# Design review: a nanobody against staphylococcal O-succinylbenzoic acid-CoA ligase

## The starting design and how it sits

The starting design is a 125-residue nanobody (VHH) directed at O-succinylbenzoic acid-CoA ligase from Staphylococcus, or possibly a single domain of it. The structures and outcomes described here are predictions from a structural model, unverified by measurement.

Target sequence: MVGENIYPYQIESIAKQYTTIEDALCIGIKDDVWGEVPCLYYVAQEEIQELDLKDYLEQHLAKYKVPKVYRRVQALPYTSTGKLQRNQFKS

Starting design: QVQLVESGGGSVQAGGSLRLSCAASGRSISDYHMAWFRQAPGKERENVAVITRLSGRTYYAESVKGRFTISRDNAKNTVYLQMNSLKPEDTAVYYCAAVRYRYGDYDEPETYDYWGQGTQVTVSS

Numbering is sequential along each chain and follows no antibody scheme.

The binder's H33, in CDR1, and T52, L54 and S55, in CDR2, gather around the target's strand residue E22. Binder Y59 lies against the target loop that runs through Y78, S80, T81 and G82, while framework residues Y60 and K65 hydrogen-bond to S80. CDR3 stretches from the target helix carrying S13, K16 and Q17, past D23, to K83 and L84.

Each step mutates the parent sequence, meaning the best design so far, and is judged against it.

## CDR2 and the strand at E22

Step 1 combines T52Y, S55K and Y106W. Binder T52 and S55 hydrogen-bond to target E22, while Y106 bonds to target D23 and the G82 backbone and rests against Y78. Placed in the parent sequence, these mutations shift predicted binding sharply for the worse. The model cannot position the variant reliably. All three side chains grow, so crowding is plausible.

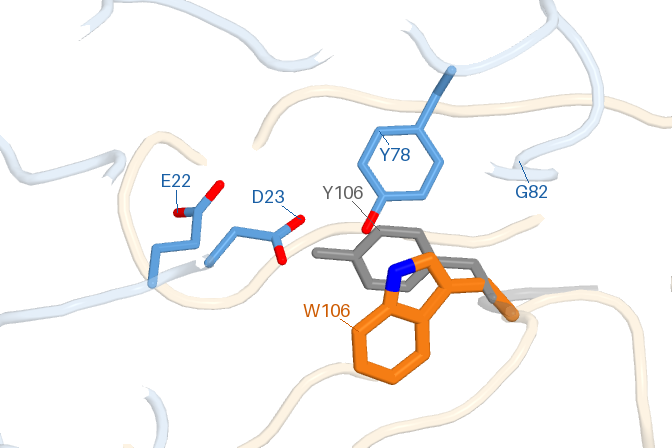
Y106W, overlaid on the parent's pose near target E22, D23, Y78 and G82, with the old side chain gray, the new one orange and target residues blue. Only one of the repeated predictions is pictured each time, with dashes for its possible hydrogen bonds; the text follows the consensus of the predictions, so the two can differ.

Step 2 pairs Y59L with D107H. The Y59 ring covers target Y78 and S80 through G82, and D107 forms a salt bridge with target K83. The prediction: a much worse binder. No dependable pose emerges. Leucine lacks the ring's flat face and histidine lacks the negative charge, and either loss could be responsible.

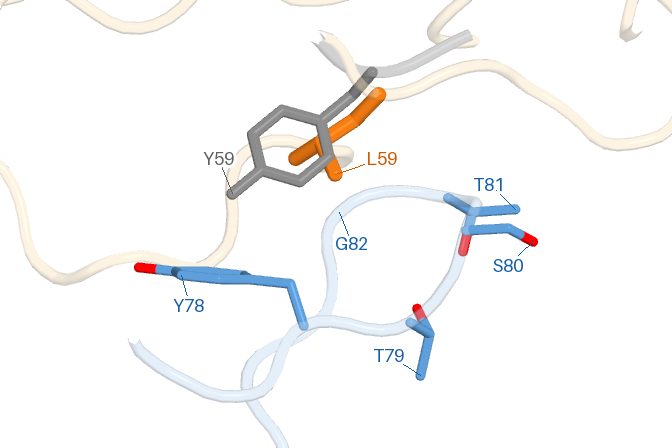
Y59L beside target residues Y78 through G82.

Step 3 makes two changes to the binder, L54Q and Y59E. L54 rests against target T20 and E22, bonding to E22 through its backbone, and Y59 sits on the Y78 loop. The predicted outcome is a steep decline. The binding geometry becomes uncertain, perhaps because polar side chains replace two largely nonpolar contact surfaces.

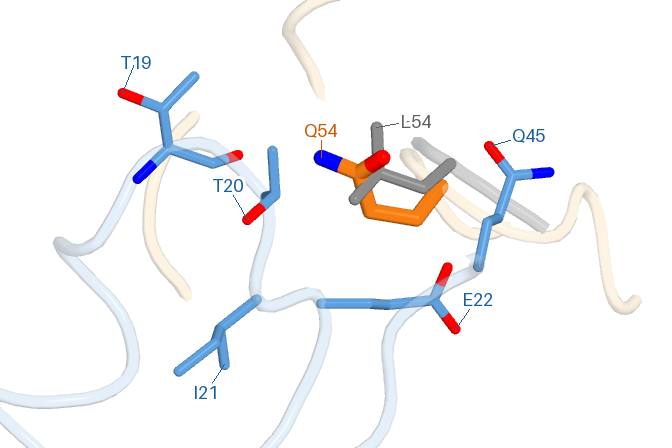
L54Q, overlaid on the parent's pose, with target T19 through E22 and Q45.

Step 4 brings S55W, G56K and Y59N. S55 bonds to target E22 through both backbone and side chain, G56 only grazes it, and Y59 lies on the Y78 loop. In the model, the trio appears to compromise binding severely. Its placement is unresolved. Two large side chains may not fit this CDR2 turn, although the ring at 59 is also gone.

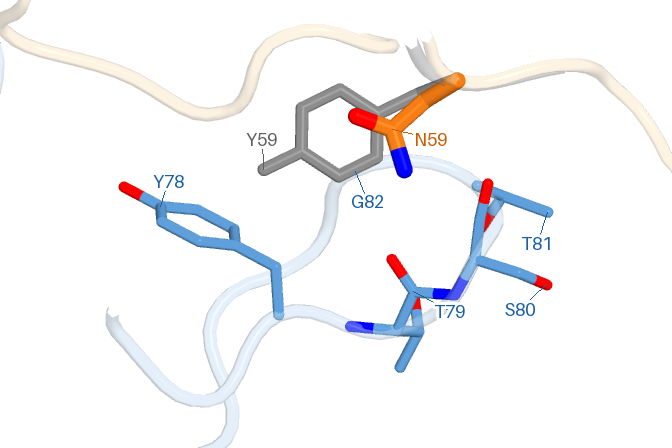
Y59N, overlaid on the parent's pose, with target Y78 through G82.

## The helix and the neighbouring loops

Step 5 introduces R53Y, Y59A and Y103S. R53 bonds to the backbone of target T19 and I21, Y59 covers the Y78 loop, and Y103 leans on target S13 while bonding to Q17. In the parent sequence, this set moves computed binding strongly in the unfavorable direction. The complex is too uncertain to read. Shrinking two tyrosines probably strips away contact surface, and the new ring at 53 may add to the cost.

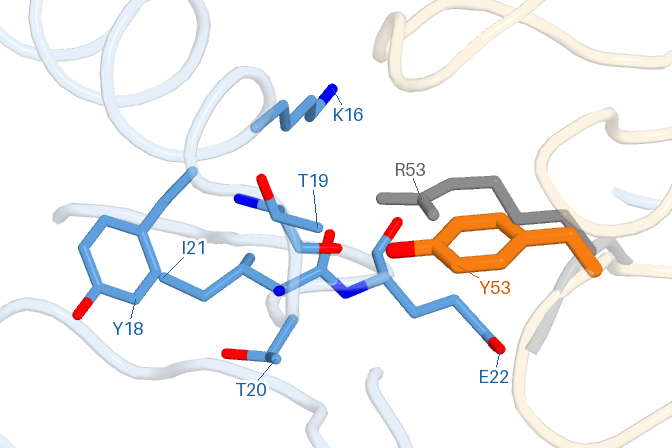
R53Y, overlaid on the parent's pose, with target K16 and Y18 through E22.

Step 6 joins L54M, Y103D and Y106R. The original residues meet target T20 and E22, the helix, and the D23, Y78 and G82 patch, respectively. The modelled result: a far weaker binder. The variant finds no trustworthy position. Methionine is a mild substitution, so suspicion falls more on the two rings exchanged for charges, though nothing separates the three effects.

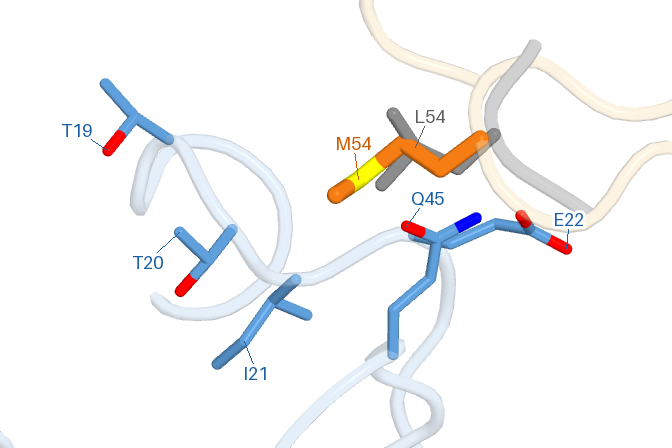
L54M with target T19 through E22 and Q45.

In step 7 the binder receives G56S, Y59D and Y103V. G56 brushes target E22, and the two tyrosines sit on the Y78 loop and the helix. The outcome for predicted binding is a large decline. The model cannot settle on a complex. Both replacements for tyrosine are short and probably cannot span the same surfaces.

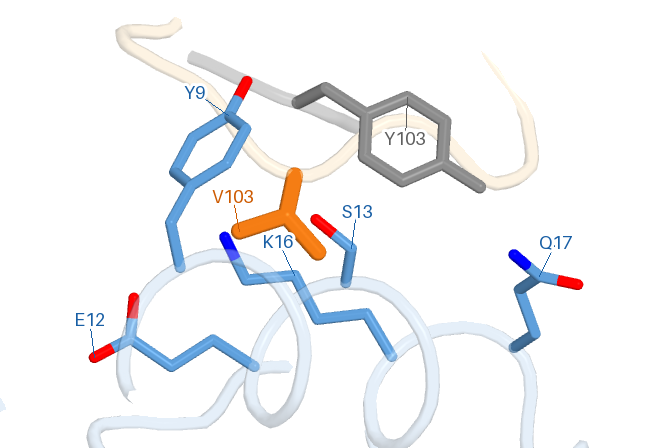
Y103V, overlaid on the parent's pose, with target Y9, E12, S13, K16 and Q17.

## Side-chain shape around E22 and the helix

Step 8 is S55T alone, at the serine whose backbone and hydroxyl both bond to target E22. According to the model, it appears to boost binding. T55 keeps both hydrogen bonds and also presses against E22, as does binder T52 now. The added methyl likely tightens the fit without sacrificing the hydroxyl. S55T joins the parent sequence.

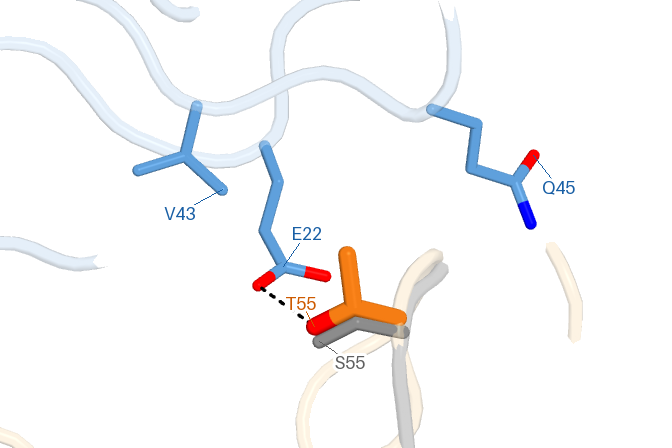
S55T with target E22, V43 and Q45.

Step 9 makes Y101W, Y106F and D107N in CDR3. Y101 rests on target Q17, Y106 bonds to D23 and lies against Y78 and G82, and D107 pairs with K83. Added to the parent sequence, they shift predicted binding very unfavorably. No reliable arrangement is found. Although the substitutions look conservative, they remove the hydroxyl suited to D23 and the charge suited to K83, and either could matter, as could the larger ring at 101.

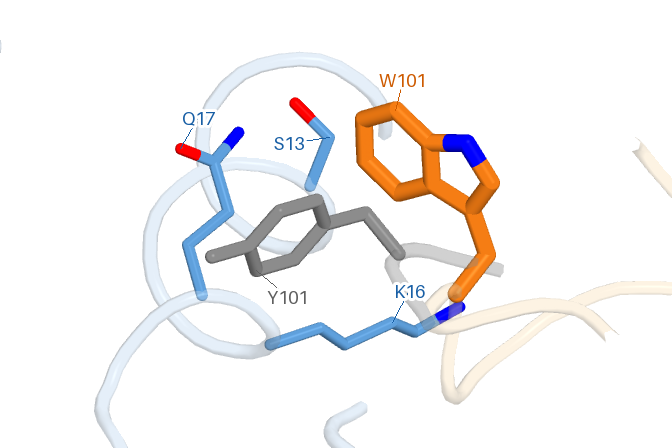
Y101W, overlaid on the parent's pose, with target S13, K16 and Q17.

Step 10 combines R53K, L54I and R102P. R53 bonds to the target backbone at T19 and I21, and L54 contacts T20, E22 and Q45. R102 forms a salt bridge with target D23 and bonds to Y78, but sits near the like charge of K16. The prediction: a better binder.

K53 only skims target I21 and E22. I54 keeps the same neighbours and its backbone bond to E22, though not the one to Q45. P102 gives up arginine's contacts and bonds through its backbone to target K16. Binder Y101 now also rests on K16, and H33 gains a bond to the E22 backbone. Relief of charge repulsion and a stiffer CDR3 may outweigh the lost bonds, but no single mutation can be credited. All three are carried forward.

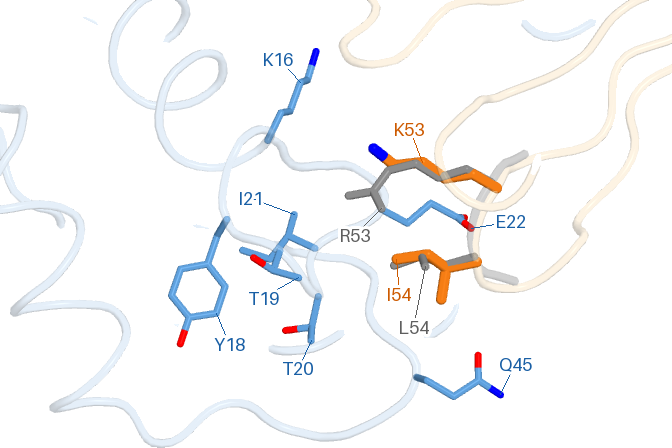
L54I and R53K with target K16, Y18 through E22, and Q45.

Step 11 makes one change to the binder, K53H, where lysine has only faint contact with target I21 and E22. The computed outcome is a sharp decline. The pose becomes unreliable, which such slight contacts do not explain. Position 53 may prefer a long, flexible, positive side chain to a ring, a reading consistent with arginine, lysine and the tyrosine of step 5.

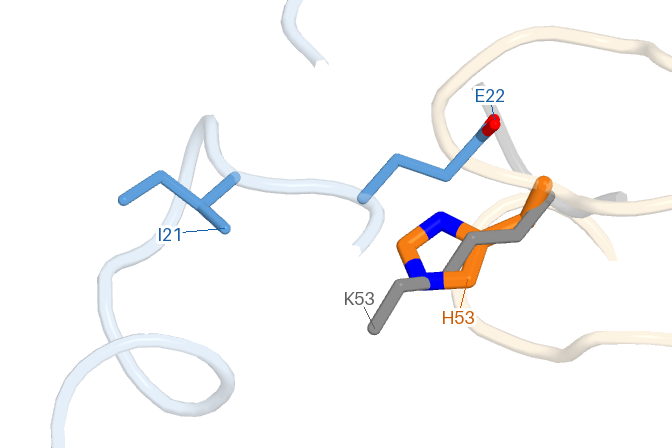
K53H, overlaid on the parent's pose, with target I21 and E22.

## The K83 loop and the flanks of the E22 site

Step 12 pairs R57I with D105Y. R57 bonds to the backbone of target Q74 and lies against A75, while D105 lies along K83 and bonds to the L84 backbone. In the model, the pair appears to compromise binding heavily. The binder has no clear placement. Isoleucine's side chain cannot hydrogen-bond, and tyrosine may be too bulky to reproduce aspartate's bond.

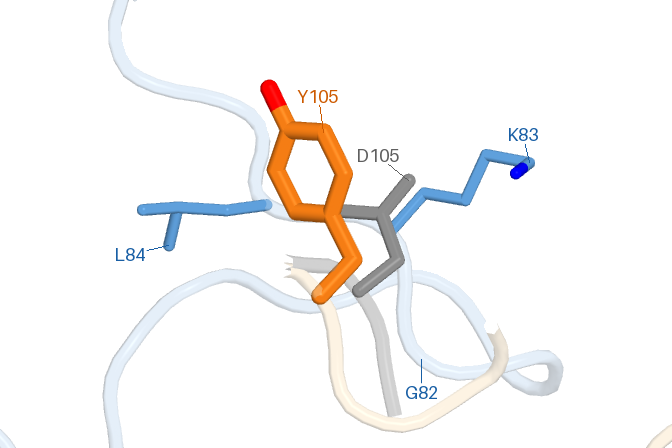
D105Y with target G82, K83 and L84.

Step 13 introduces T52Y and G104R. T52 bonds to and presses against target E22, and G104 has no consistent contact with the target. Placed in the parent sequence, the two shift expected binding far in the unfavorable direction. The model offers no convincing complex. Tyrosine may overfill the space beside E22, as in step 1, or CDR3 may need glycine's flexibility.

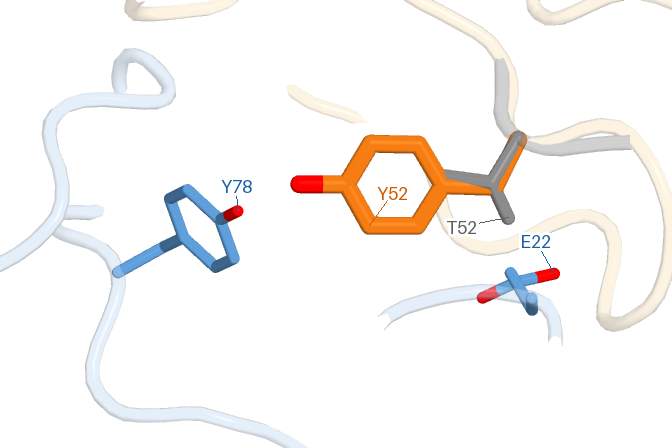
T52Y, overlaid on the parent's pose, with target E22 and Y78.

Step 14 brings T52L, I54R and Y103P. T52 bonds to target E22, I54 contacts T20, E22 and Q45, and Y103 bonds to and rests on S13. The modelled result: a much worse binder.

Here the contacts can be read. L52 still touches E22 but has no hydrogen bond. R54 keeps its E22 contacts and bonds to the T19 backbone, but leaves T20 and Q45. P103 has no lasting hold on the target. Binder R57 and Y106 also stop resting against target A75 and G82, respectively. One new bond probably cannot repay such scattered losses.

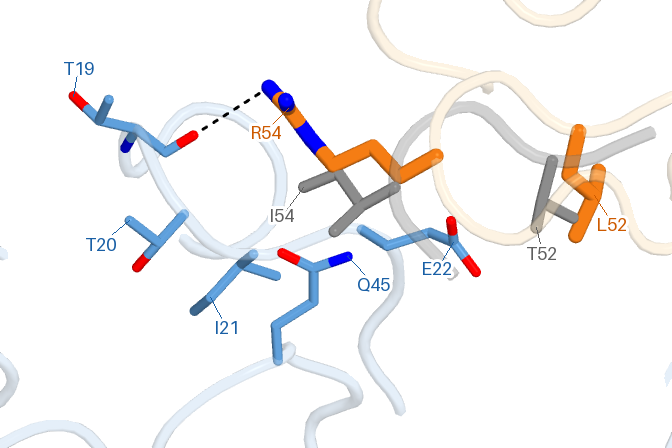
I54R and T52L with target T19 through E22 and Q45.

In step 15 the binder takes Y101W, D107F and E108N. Y101 lies against target K16 and Q17, and both acids form salt bridges with K83. The predicted outcome is a large decline. No dependable pose remains. Removing both salt bridges is a likely cause, although Y101W, shared with step 9, may contribute.

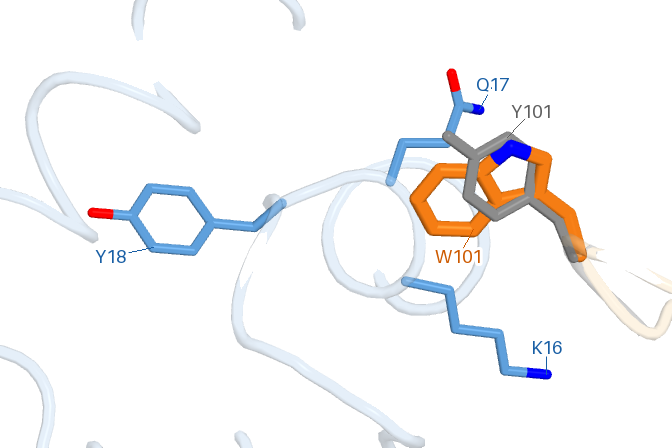
Y101W, overlaid on the parent's pose, with target K16, Q17 and Y18.

## CDR2 and the Y78 loop

Step 16 pairs T55K with Y59L. T55 holds target E22 through hydrogen bonds and close contact, and Y59 covers the Y78 loop. By the model's account, these appear to compromise binding greatly. The variant cannot be placed with confidence. Lysine might seem a natural partner for glutamate, but it may be too long for a spot that suits a short hydroxyl side chain. The missing ring at 59 could equally be responsible.

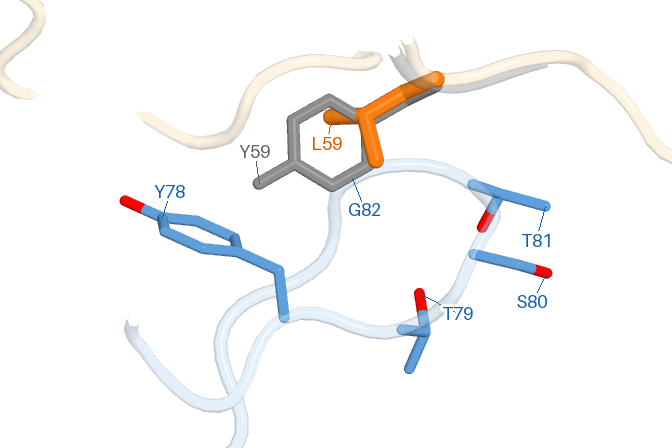
Y59L, overlaid on the parent's pose, with target Y78 through G82.

Step 17 combines Y59Q and E108Y, replacing the ring on the target's Y78 loop and one salt bridge to K83. In the parent sequence, they shift predicted binding markedly for the worse. The geometry is again uncertain. Both neighbouring contacts may weaken together, since glutamine offers less flat surface and tyrosine no charge.

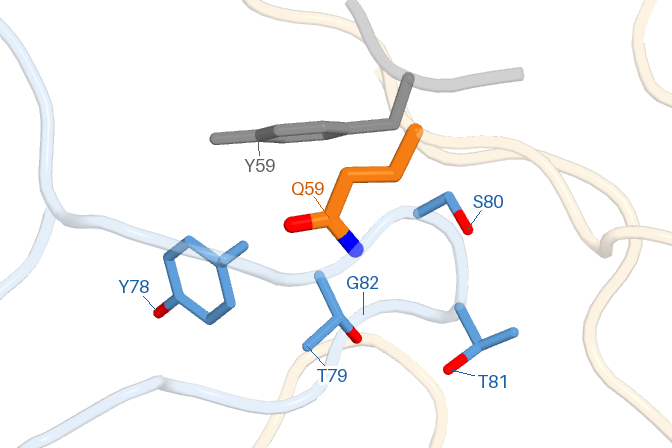
Y59Q with target Y78 through G82.

Step 18 makes G56A and Y59F. G56 just grazes target E22, and Y59 contacts Y78, S80, T81 and G82. The prediction: a better binder.

A56 still only brushes E22, and F59 keeps the same neighbours as tyrosine. Binder R57 leaves target Q74 and A75 and bonds to the L76 backbone. The ring at 59 therefore seems to matter more than its hydroxyl, and alanine may steady the turn, but the gain cannot be divided between them. Both mutations are kept.

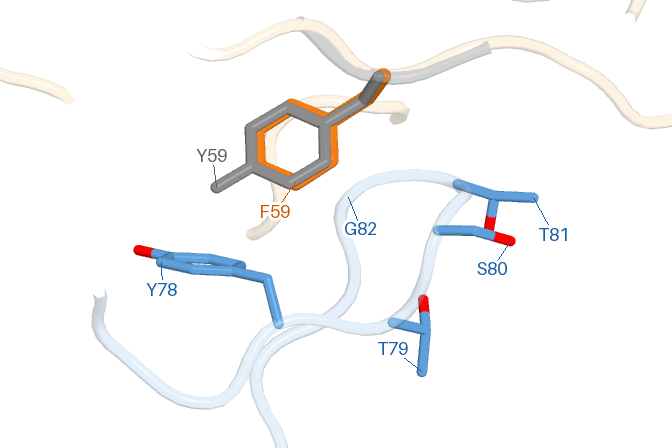
Y59F with target Y78 through G82.

## The resulting design

The best design comes from step 18 and carries R53K, L54I, S55T, G56A, Y59F and R102P. It is predicted to bind far better than the starting design, and its interface is modelled with confidence.

Final design: QVQLVESGGGSVQAGGSLRLSCAASGRSISDYHMAWFRQAPGKERENVAVITKITARTFYAESVKGRFTISRDNAKNTVYLQMNSLKPEDTAVYYCAAVRYPYGDYDEPETYDYWGQGTQVTVSS

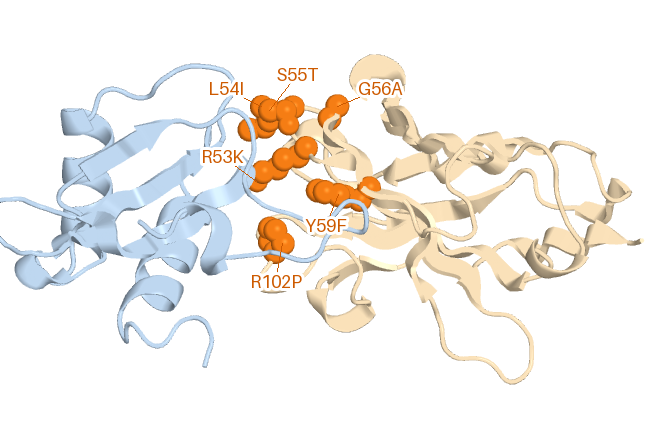
The whole final complex, with the target pale blue, the binder pale orange and side chains that differ from the start as orange spheres.

## What this target wants from a binder

Around target E22, the predictions favor a close fit of compact residues: threonine at binder positions 52 and 55, isoleucine at 54 and a small residue at 56, supported by H33. S55T is the only gain traced to one mutation. Position 53 favors lysine or arginine despite lysine's faint contact.

On the target's Y78 loop, the model favors an aromatic ring at binder 59, with Y60 making a backbone bond to S80 and R57 reaching the nearby L76 backbone. Every nonaromatic replacement at 59 fares badly in prediction, though always alongside other mutations.

In CDR3, the favored arrangement puts Y101 and Y103 on the target helix, proline at 102 beside K16, and Y106 between D23, Y78 and G82. Target K83 is best met by the acidic set D105, D107 and E108.

The predictions argue against bulky or long side chains at binder 52 and 55, rings at 53, loss of the tyrosines at 103 and 106, and removal of the acids facing K83. Apart from K53H, these cautions rest on combined mutations and are correspondingly tentative.